Q: The target is an EcsC family protein from Ruminococcus: MIKDRISGTVVMSAEEAESSRKGLRTLDKLYNMAINGLPTSKSADKLGMEYLQKYNGDQKKATDVLIRNQVTKCTTTGFLTGLGGFITLPITIPADLASSMYIQVRMIAAIAYIGGYSLHDDAVKTMIYATLLKIDLGNVLKQVGVKAANKAALAGLKKLPGKVLVAVNQKLGFRFITKFGQKGIINLGKGIPCVGGILNGGINLAETRLIAKDAVKAFLTPATIDYIH

The starting minibinder is: DAALKKKRKKQSLALQKYIDKLKDVVRASNASEDEKKEVLDYLQEVKDKFAASPIPPDDEEVFFLLVAAILSVTDLLVP

Co-folded model of the target and the binder:
Amino acid sequence: MIKDRISGTVVMSAEEAESSRKGLRTLDKLYNMAINGLPTSKSADKLGMEYLQKYNGDQKKATDVLIRNQVTKCTTTGFLTGLGGFITLPITIPADLASSMYIQVRMIAAIAYIGGYSLHDDAVKTMIYATLLKIDLGNVLKQVGVKAANKAALAGLKKLPGKVLVAVNQKLGFRFITKFGQKGIINLGKGIPCVGGILNGGINLAETRLIAKDAVKAFLTPATIDYIH
Amino acid sequence: DAALKKKRKKQSLALQKYIDKLKDVVRASNASEDEKKEVLDYLQEVKDKFAASPIPPDDEEVFFLLVAAILSVTDLLVP
């Protein structure tokens, strides 16, 4: 429900706030699956460690080969989800989208591990979410009252008060659900090419490569971006 | 309600049939017999959870079990 603009402030409804929390909870579950691993799938840190060992600690080579492997896995998940046809499930996001996002989250987290970062660091998790969603953290930081002159860097996120980081994560959860979810005031179901149709095509490959490029920039390049001019 | 129970049973059968398709993909793959057995055993565990009656009302648990099943096969096919 949209508030009267005469008040000068737009207040999110209870439904929008609940959708934001559900979106963030879904992101957190995908992240936790990637960090802890699945019964027959490696955790992100083990994946990063094995690629580093295979390439004798060469971070760039290990990352390049890891990215190619994970991009191929995204294509494979698209094929496997296509075998199911239209299984009607009362779910927050489509399973083919979630499967591809899991691989993308694991890939970003493995790159962060190769870069020497802890996957249990809240700022690392926030940067992983922003990278996955292709969101400019500078814009999100402005929305929660933090002045940033340029693209936010991980070092800057680590300096933020915990309350600010929570607010950032809530904004990321809202953007996740408005972009990919099925609930809330914002219409998410559509006849527009859904992410599932994109995942079965070459666009999913291109998206995953772009995400990987941003992950390399965020975690393998020294963070020197200044929050203030 | 009888209508809701019927809908959940139809969903359960659809999910189980999908797991069977994933099992067929595993069986047709070039993975070692030990790797196939590990993934097939896990897929059977997921199928058994979908076959439990009634299916838990927590849509997130069903959803993430399905995601985990898909990913176990993906990682088998792309080593």

A: All structures and effects on binding here are computed, reflecting a prediction model's judgment of the interface rather than any measurement.

Q: What does Q11R+E35D+F64Y do? Gln11 hydrogen-bonds to the backbone of target Thr88, Glu35 has no steady partner, and Phe64 rests on target Lys29, Leu30 and Met33.

A: The design is more likely to bind, by the model, and becomes the parent sequence. Arg11 keeps the hydrogen bond and adds target Leu89, Asp35 stays free, and Tyr64 gives up target Leu30. Arginine's longer chain may help, but no replacement is isolated.

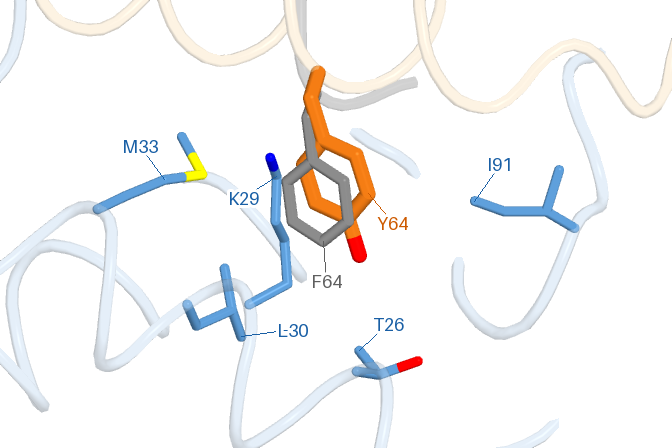
F64Y near target Lys29 and Met33, with the old side chain gray, the new one orange and the target's residues blue. Only one of the repeated predictions is pictured each time, with dashes for its possible hydrogen bonds; some don't hold up in repeat predictions, and the text doesn't count them.

Q: And L71F+V78I? Leu71 meets target Leu38, Tyr102 and Ile103, while Val78 lies along target Thr72, Lys73 and Thr76.

A: The model finds binding less likely, so the parent sequence stays. Ile78 keeps those partners, and Phe71 adds target Ser41 and Arg106. The ring may crowd this polar edge.

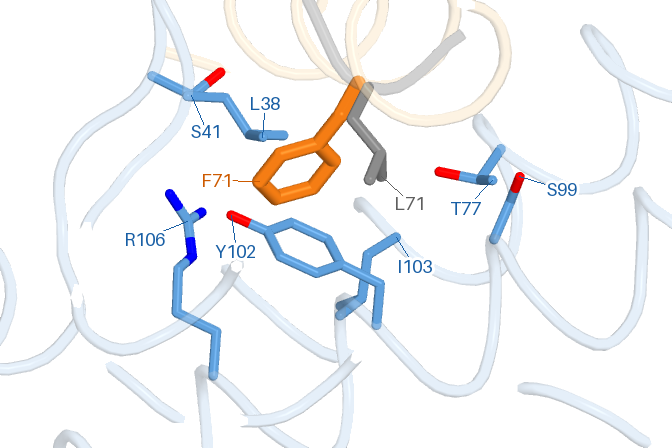
L71F among target Leu38, Tyr102 and Arg106.

Q: What about V67I+L71A, changing that leucine along with Val67, which only grazes target Met33, Ala95, Ala98 and Ser99?

A: This design is more likely to bind, by the model, and is the new parent sequence. Ile67 nestles against target Met33, Ala98, Ser99 and Tyr102, while Ala71 touches only target Tyr102. Shifting bulk by a helical turn may seat the helix better.

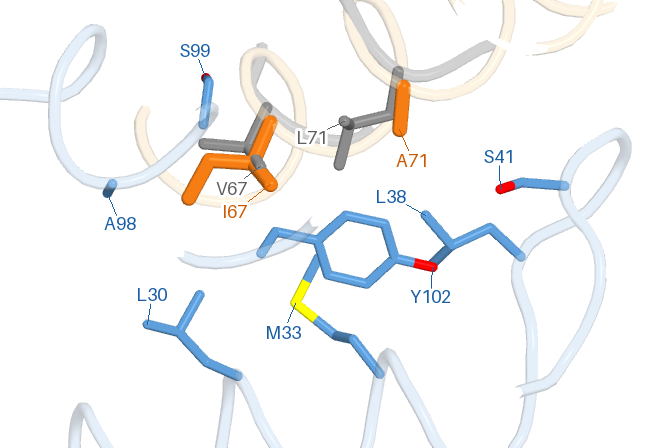
V67I+L71A beside target Met33, Ala98 and Tyr102.

Q: How does T74Y+D75W fare? Thr74 touches target Lys73 and Thr76 and hydrogen-bonds to target Thr77. Asp75 hydrogen-bonds to target Ser41 and forms salt bridges with target Lys73 and Arg106.

A: Binding is far less likely, by the model, and both are dropped. Tyr74 gains hydrogen bonds to the target backbone, but Trp75 merely leans on the aspartate's partners. Leaving their positive charges unpaired is probably costly.

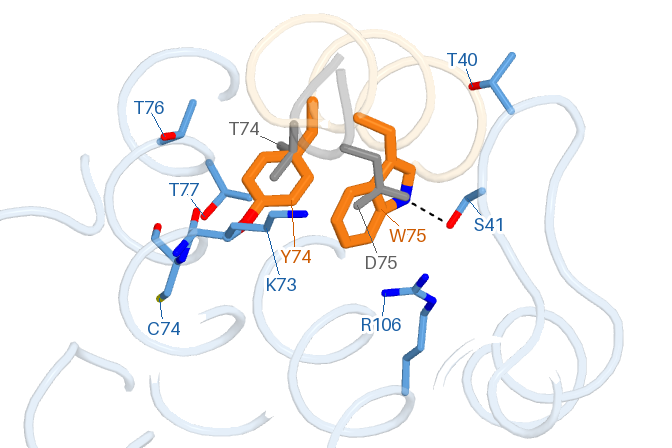
T74Y+D75W near target Ser41, Lys73 and Arg106.

Q: What follows from V62L+P79Q? Val62 touches target Leu89, and the backbone of Pro79 hydrogen-bonds to target Asn69.

A: The model rates binding about as likely, leaving the parent sequence in place. Both contacts survive, presumably because leucine is also hydrophobic and the backbone bond needs no particular side chain.

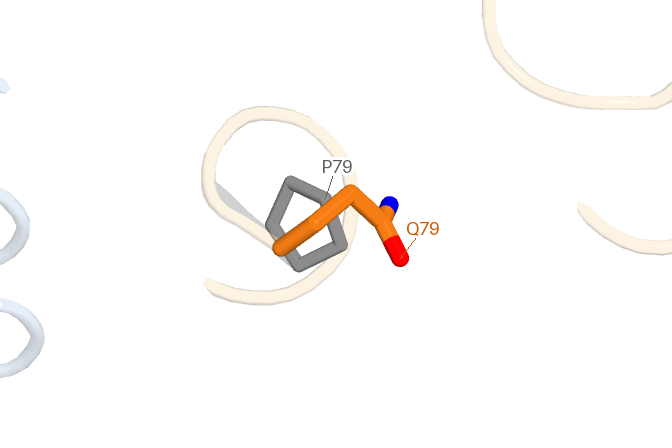
P79Q, with no target residue close enough to be drawn.

Q: And T74L+D75Q, at the threonine bonded to target Thr77 and the aspartate paired with target Lys73 and Arg106?

A: It is less likely to bind, by the model, and is set aside. Leu74 reaches target Leu80 and Ile103 but cannot hydrogen-bond through its side chain, and neutral Gln75 loses the salt bridges. Extra packing apparently cannot replace these polar links.

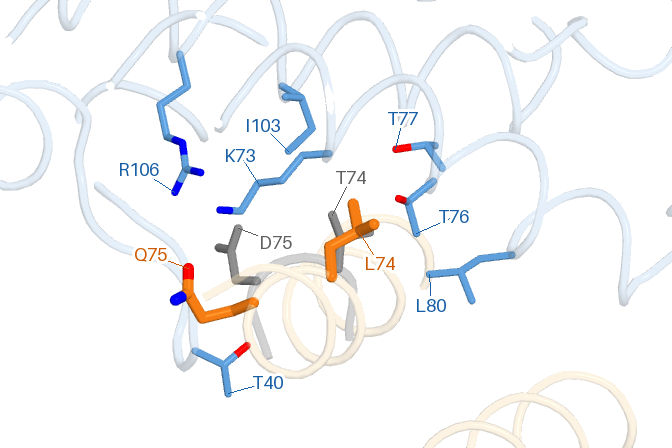
T74L+D75Q near target Lys73, Thr77 and Arg106.

Q: What does I67V+A71Q do? Ile67 sits against target Met33, Ala98, Ser99 and Tyr102, and Ala71 touches that same tyrosine.

A: The model makes this design less likely to bind, so it is dropped. Val67 loses target Ala98 and Ser99, though Gln71 hydrogen-bonds to that serine's backbone. Moving bulk back toward binder position 71 may spoil the fit.

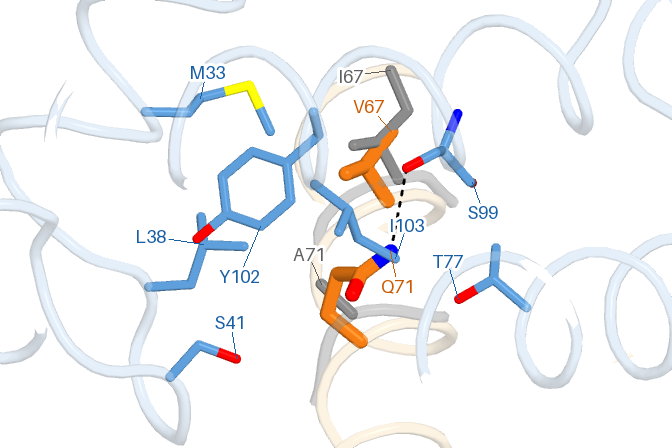
I67V+A71Q around target Met33, Ser99 and Tyr102.

Q: Consider L22R+L66I. Leu22 rests on target Leu80, and Leu66 brushes target Leu89 and Ala95.

A: The design is far less likely to bind, by the model, and is discarded. No reliable bound arrangement emerges, so contacts cannot explain it. A charge on a hydrophobic patch, or new branching within the helix, could be responsible.

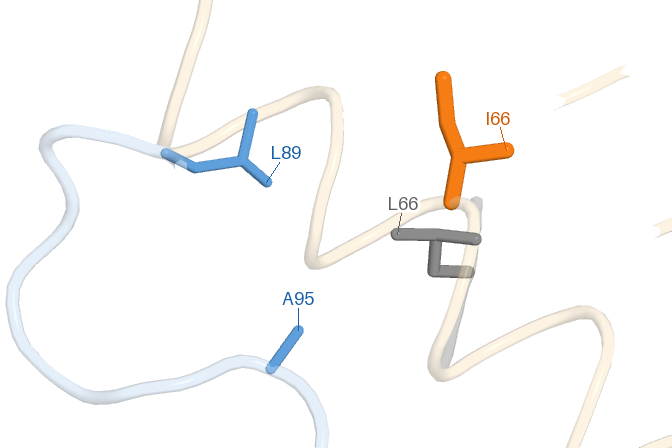
L66I near target Leu89 and Ala95, with the variant laid onto the earlier design's pose.

Q: What of V62F+T74Y, where the valine touches target Leu89 and the threonine bonds to target Thr77?

A: Binding becomes less likely, by the model, and the parent sequence stands. Phe62 adds target Ile87, and Tyr74 reaches target Tyr102 and Ile103 but loses the threonine's hydrogen bond. That loss, or the rings' bulk, may outweigh the gains.

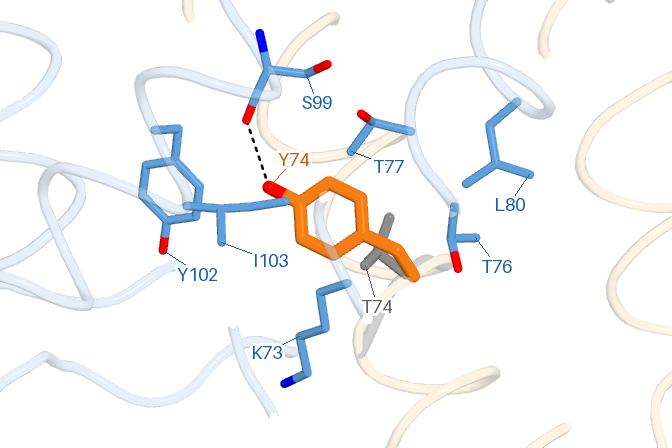
T74Y among target Thr77, Tyr102 and Ile103.

Q: And Y64F+A71F? Tyr64 lies on target Lys29 and Met33, and Ala71 on target Tyr102.

A: By the model, it is less likely to bind, and neither is kept. Phe64 adds target Thr26 and Leu30, and Phe71 spreads to target Ser41 and Arg106. Binder Ile67 loses target Ser99, suggesting that bulk nudges the helix away.

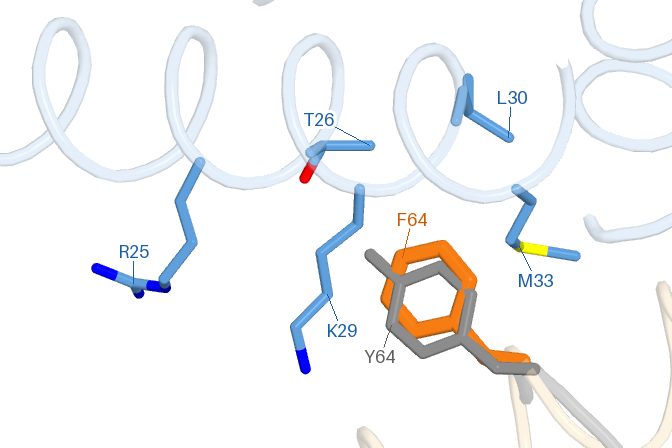
Y64F beside target Lys29, Leu30 and Met33.

Q: How about L22I+A71L, at the residues touching target Leu80 and Tyr102, respectively?

A: The model judges binding less likely, so the parent sequence remains. Ile22 only skims the target. Leu71 adds target Ser99 and Ile103, while binder Ile67 loses target Ser99 and Tyr102, so these neighbors may compete for space.

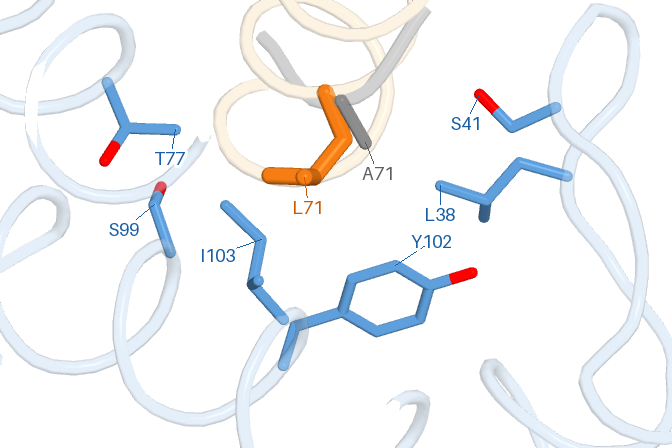
A71L near target Ser99, Tyr102 and Ile103.

Q: What happens with L22H+V25T+I70T? Leu22 contacts target Leu80, Val25 grazes target Leu80 and Leu83, and Ile70 covers target Thr77, Leu80, Thr81 and Ser99.

A: The design is about equally likely to bind, by the model, and is not adopted. His22 and Thr25 keep their predecessors' contacts, while Thr70 retains only target Ser99. The contacts do not explain why that loss is tolerated.

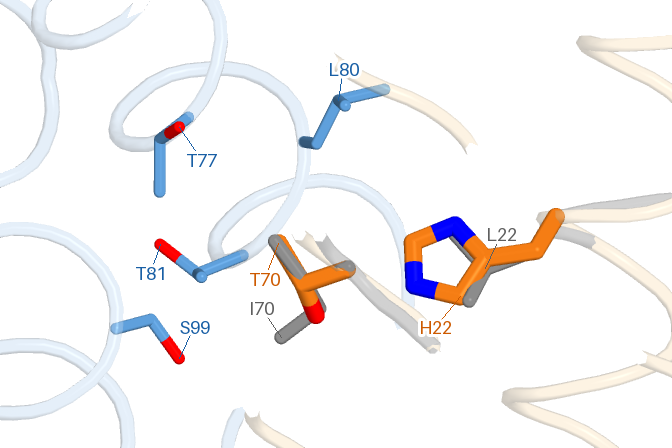
I70T and L22H around target Thr77, Leu80 and Ser99.

Q: And D59P+V62T? Asp59 touches target Pro90 and Ile91, and Val62 touches target Leu89.

A: The model sees little change in the likelihood of binding, and the parent sequence holds. Pro59 keeps target Pro90, and Thr62 keeps target Leu89. Threonine's valine-like shape probably suffices against this loop.

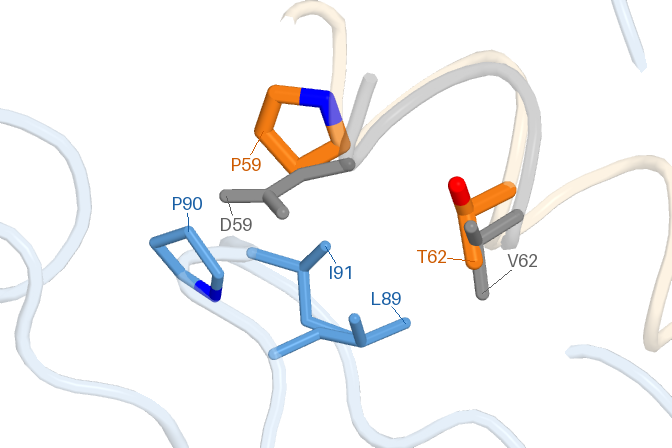
D59P+V62T along target Leu89, Pro90 and Ile91.

Q: What does L15P+I70A+L77F do? Leu15 meets target Ile87, Ile70 spans target Thr77, Leu80, Thr81 and Ser99, and Leu77 lies on target Thr76 and Leu80.

A: It is less likely to bind, by the model, and is not carried forward. Pro15 keeps its contact, but Ala70 and Phe77 hardly reach the target. Thinner packing around target Leu80, or proline straining the helix, may be the cause.

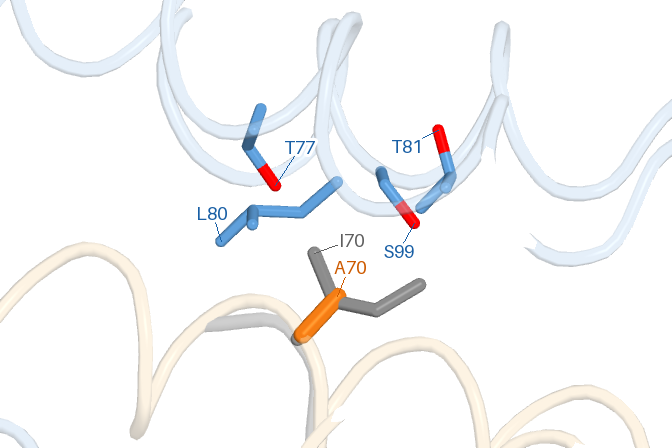
I70A facing target Thr77, Leu80, Thr81 and Ser99.

Q: What about I67R+D75S+L77S? Ile67 sits between target Met33 and Tyr102, Asp75 pairs with target Lys73 and Arg106, and Leu77 covers target Thr76 and Leu80.

A: Binding is much less likely, by the model, and all are rejected. The binder finds no dependable placement. Burying a charge, removing salt bridges and shedding hydrophobic contact could each contribute.

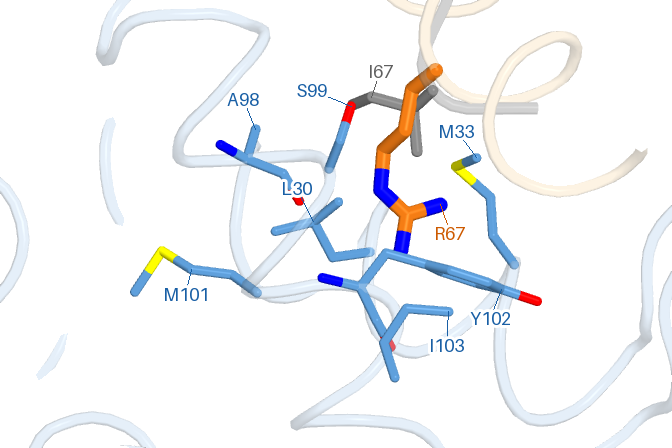
I67R near target Met33, Ala98 and Tyr102, with the variant laid onto the earlier design's pose.

Q: And Y18E+K21Y+F63L? Tyr18 and Lys21 hydrogen-bond to the backbones of target Leu80 and Leu83, respectively. Phe63 spans target Leu89, Ile91, Ile93, Ala95 and Ala98.

A: The design is roughly as likely to bind, by the model, so the parent sequence stays. Glu18 meets target Phe86 and Leu89, and Leu63 keeps only the alanines. Tyr21 takes over the bond to target Leu80, possibly compensating for the lost tyrosine.

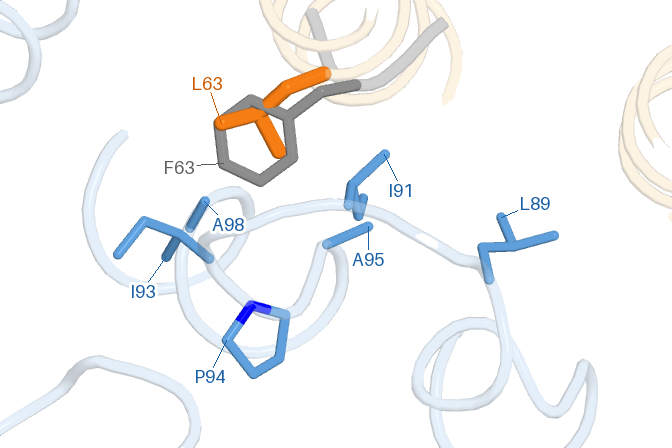
F63L near target Ile93, Ala95 and Ala98.

Q: Which design comes out best overall?

A: It is Q11R+E35D+F64Y+V67I+L71A, which has a confidently predicted interface and is more likely to bind than the start, by the model: DAALKKKRKKRSLALQKYIDKLKDVVRASNASEDDKKEVLDYLQEVKDKFAASPIPPDDEEVFYLLIAAIASVTDLLVP

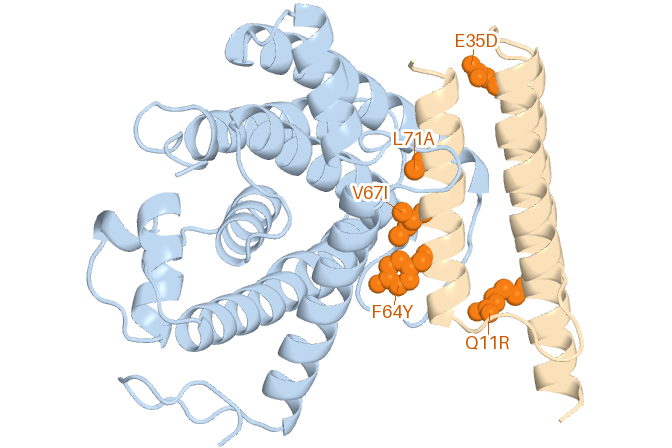
The final complex, with the target pale blue, the binder pale orange and side chains that differ from the start as orange spheres.

Q: What does this target want from a binder?

A: The binder's third helix carries most of the modelled interface. The predictions favor hydrophobic Ile67 with small Ala71 against target Tyr102, hydrogen-bonding Thr74 beside target Thr77, and acidic Asp75 facing target Lys73 and Arg106. Binder Phe63 and Tyr64 supply aromatic packing, while Leu22, Ile70 and Leu77 cover target Leu80, with a tyrosine on the first helix bonding to its backbone. Binder positions 59, 62 and 79 appear tolerant.

The predictions disfavor designs with bulk at binder positions 71 or 74, no negative charge at 75, or arginine at 22 or 67. Since replacements always come in groups, these individual preferences are inferences, but complementary size and charge appear to matter more than added contacts.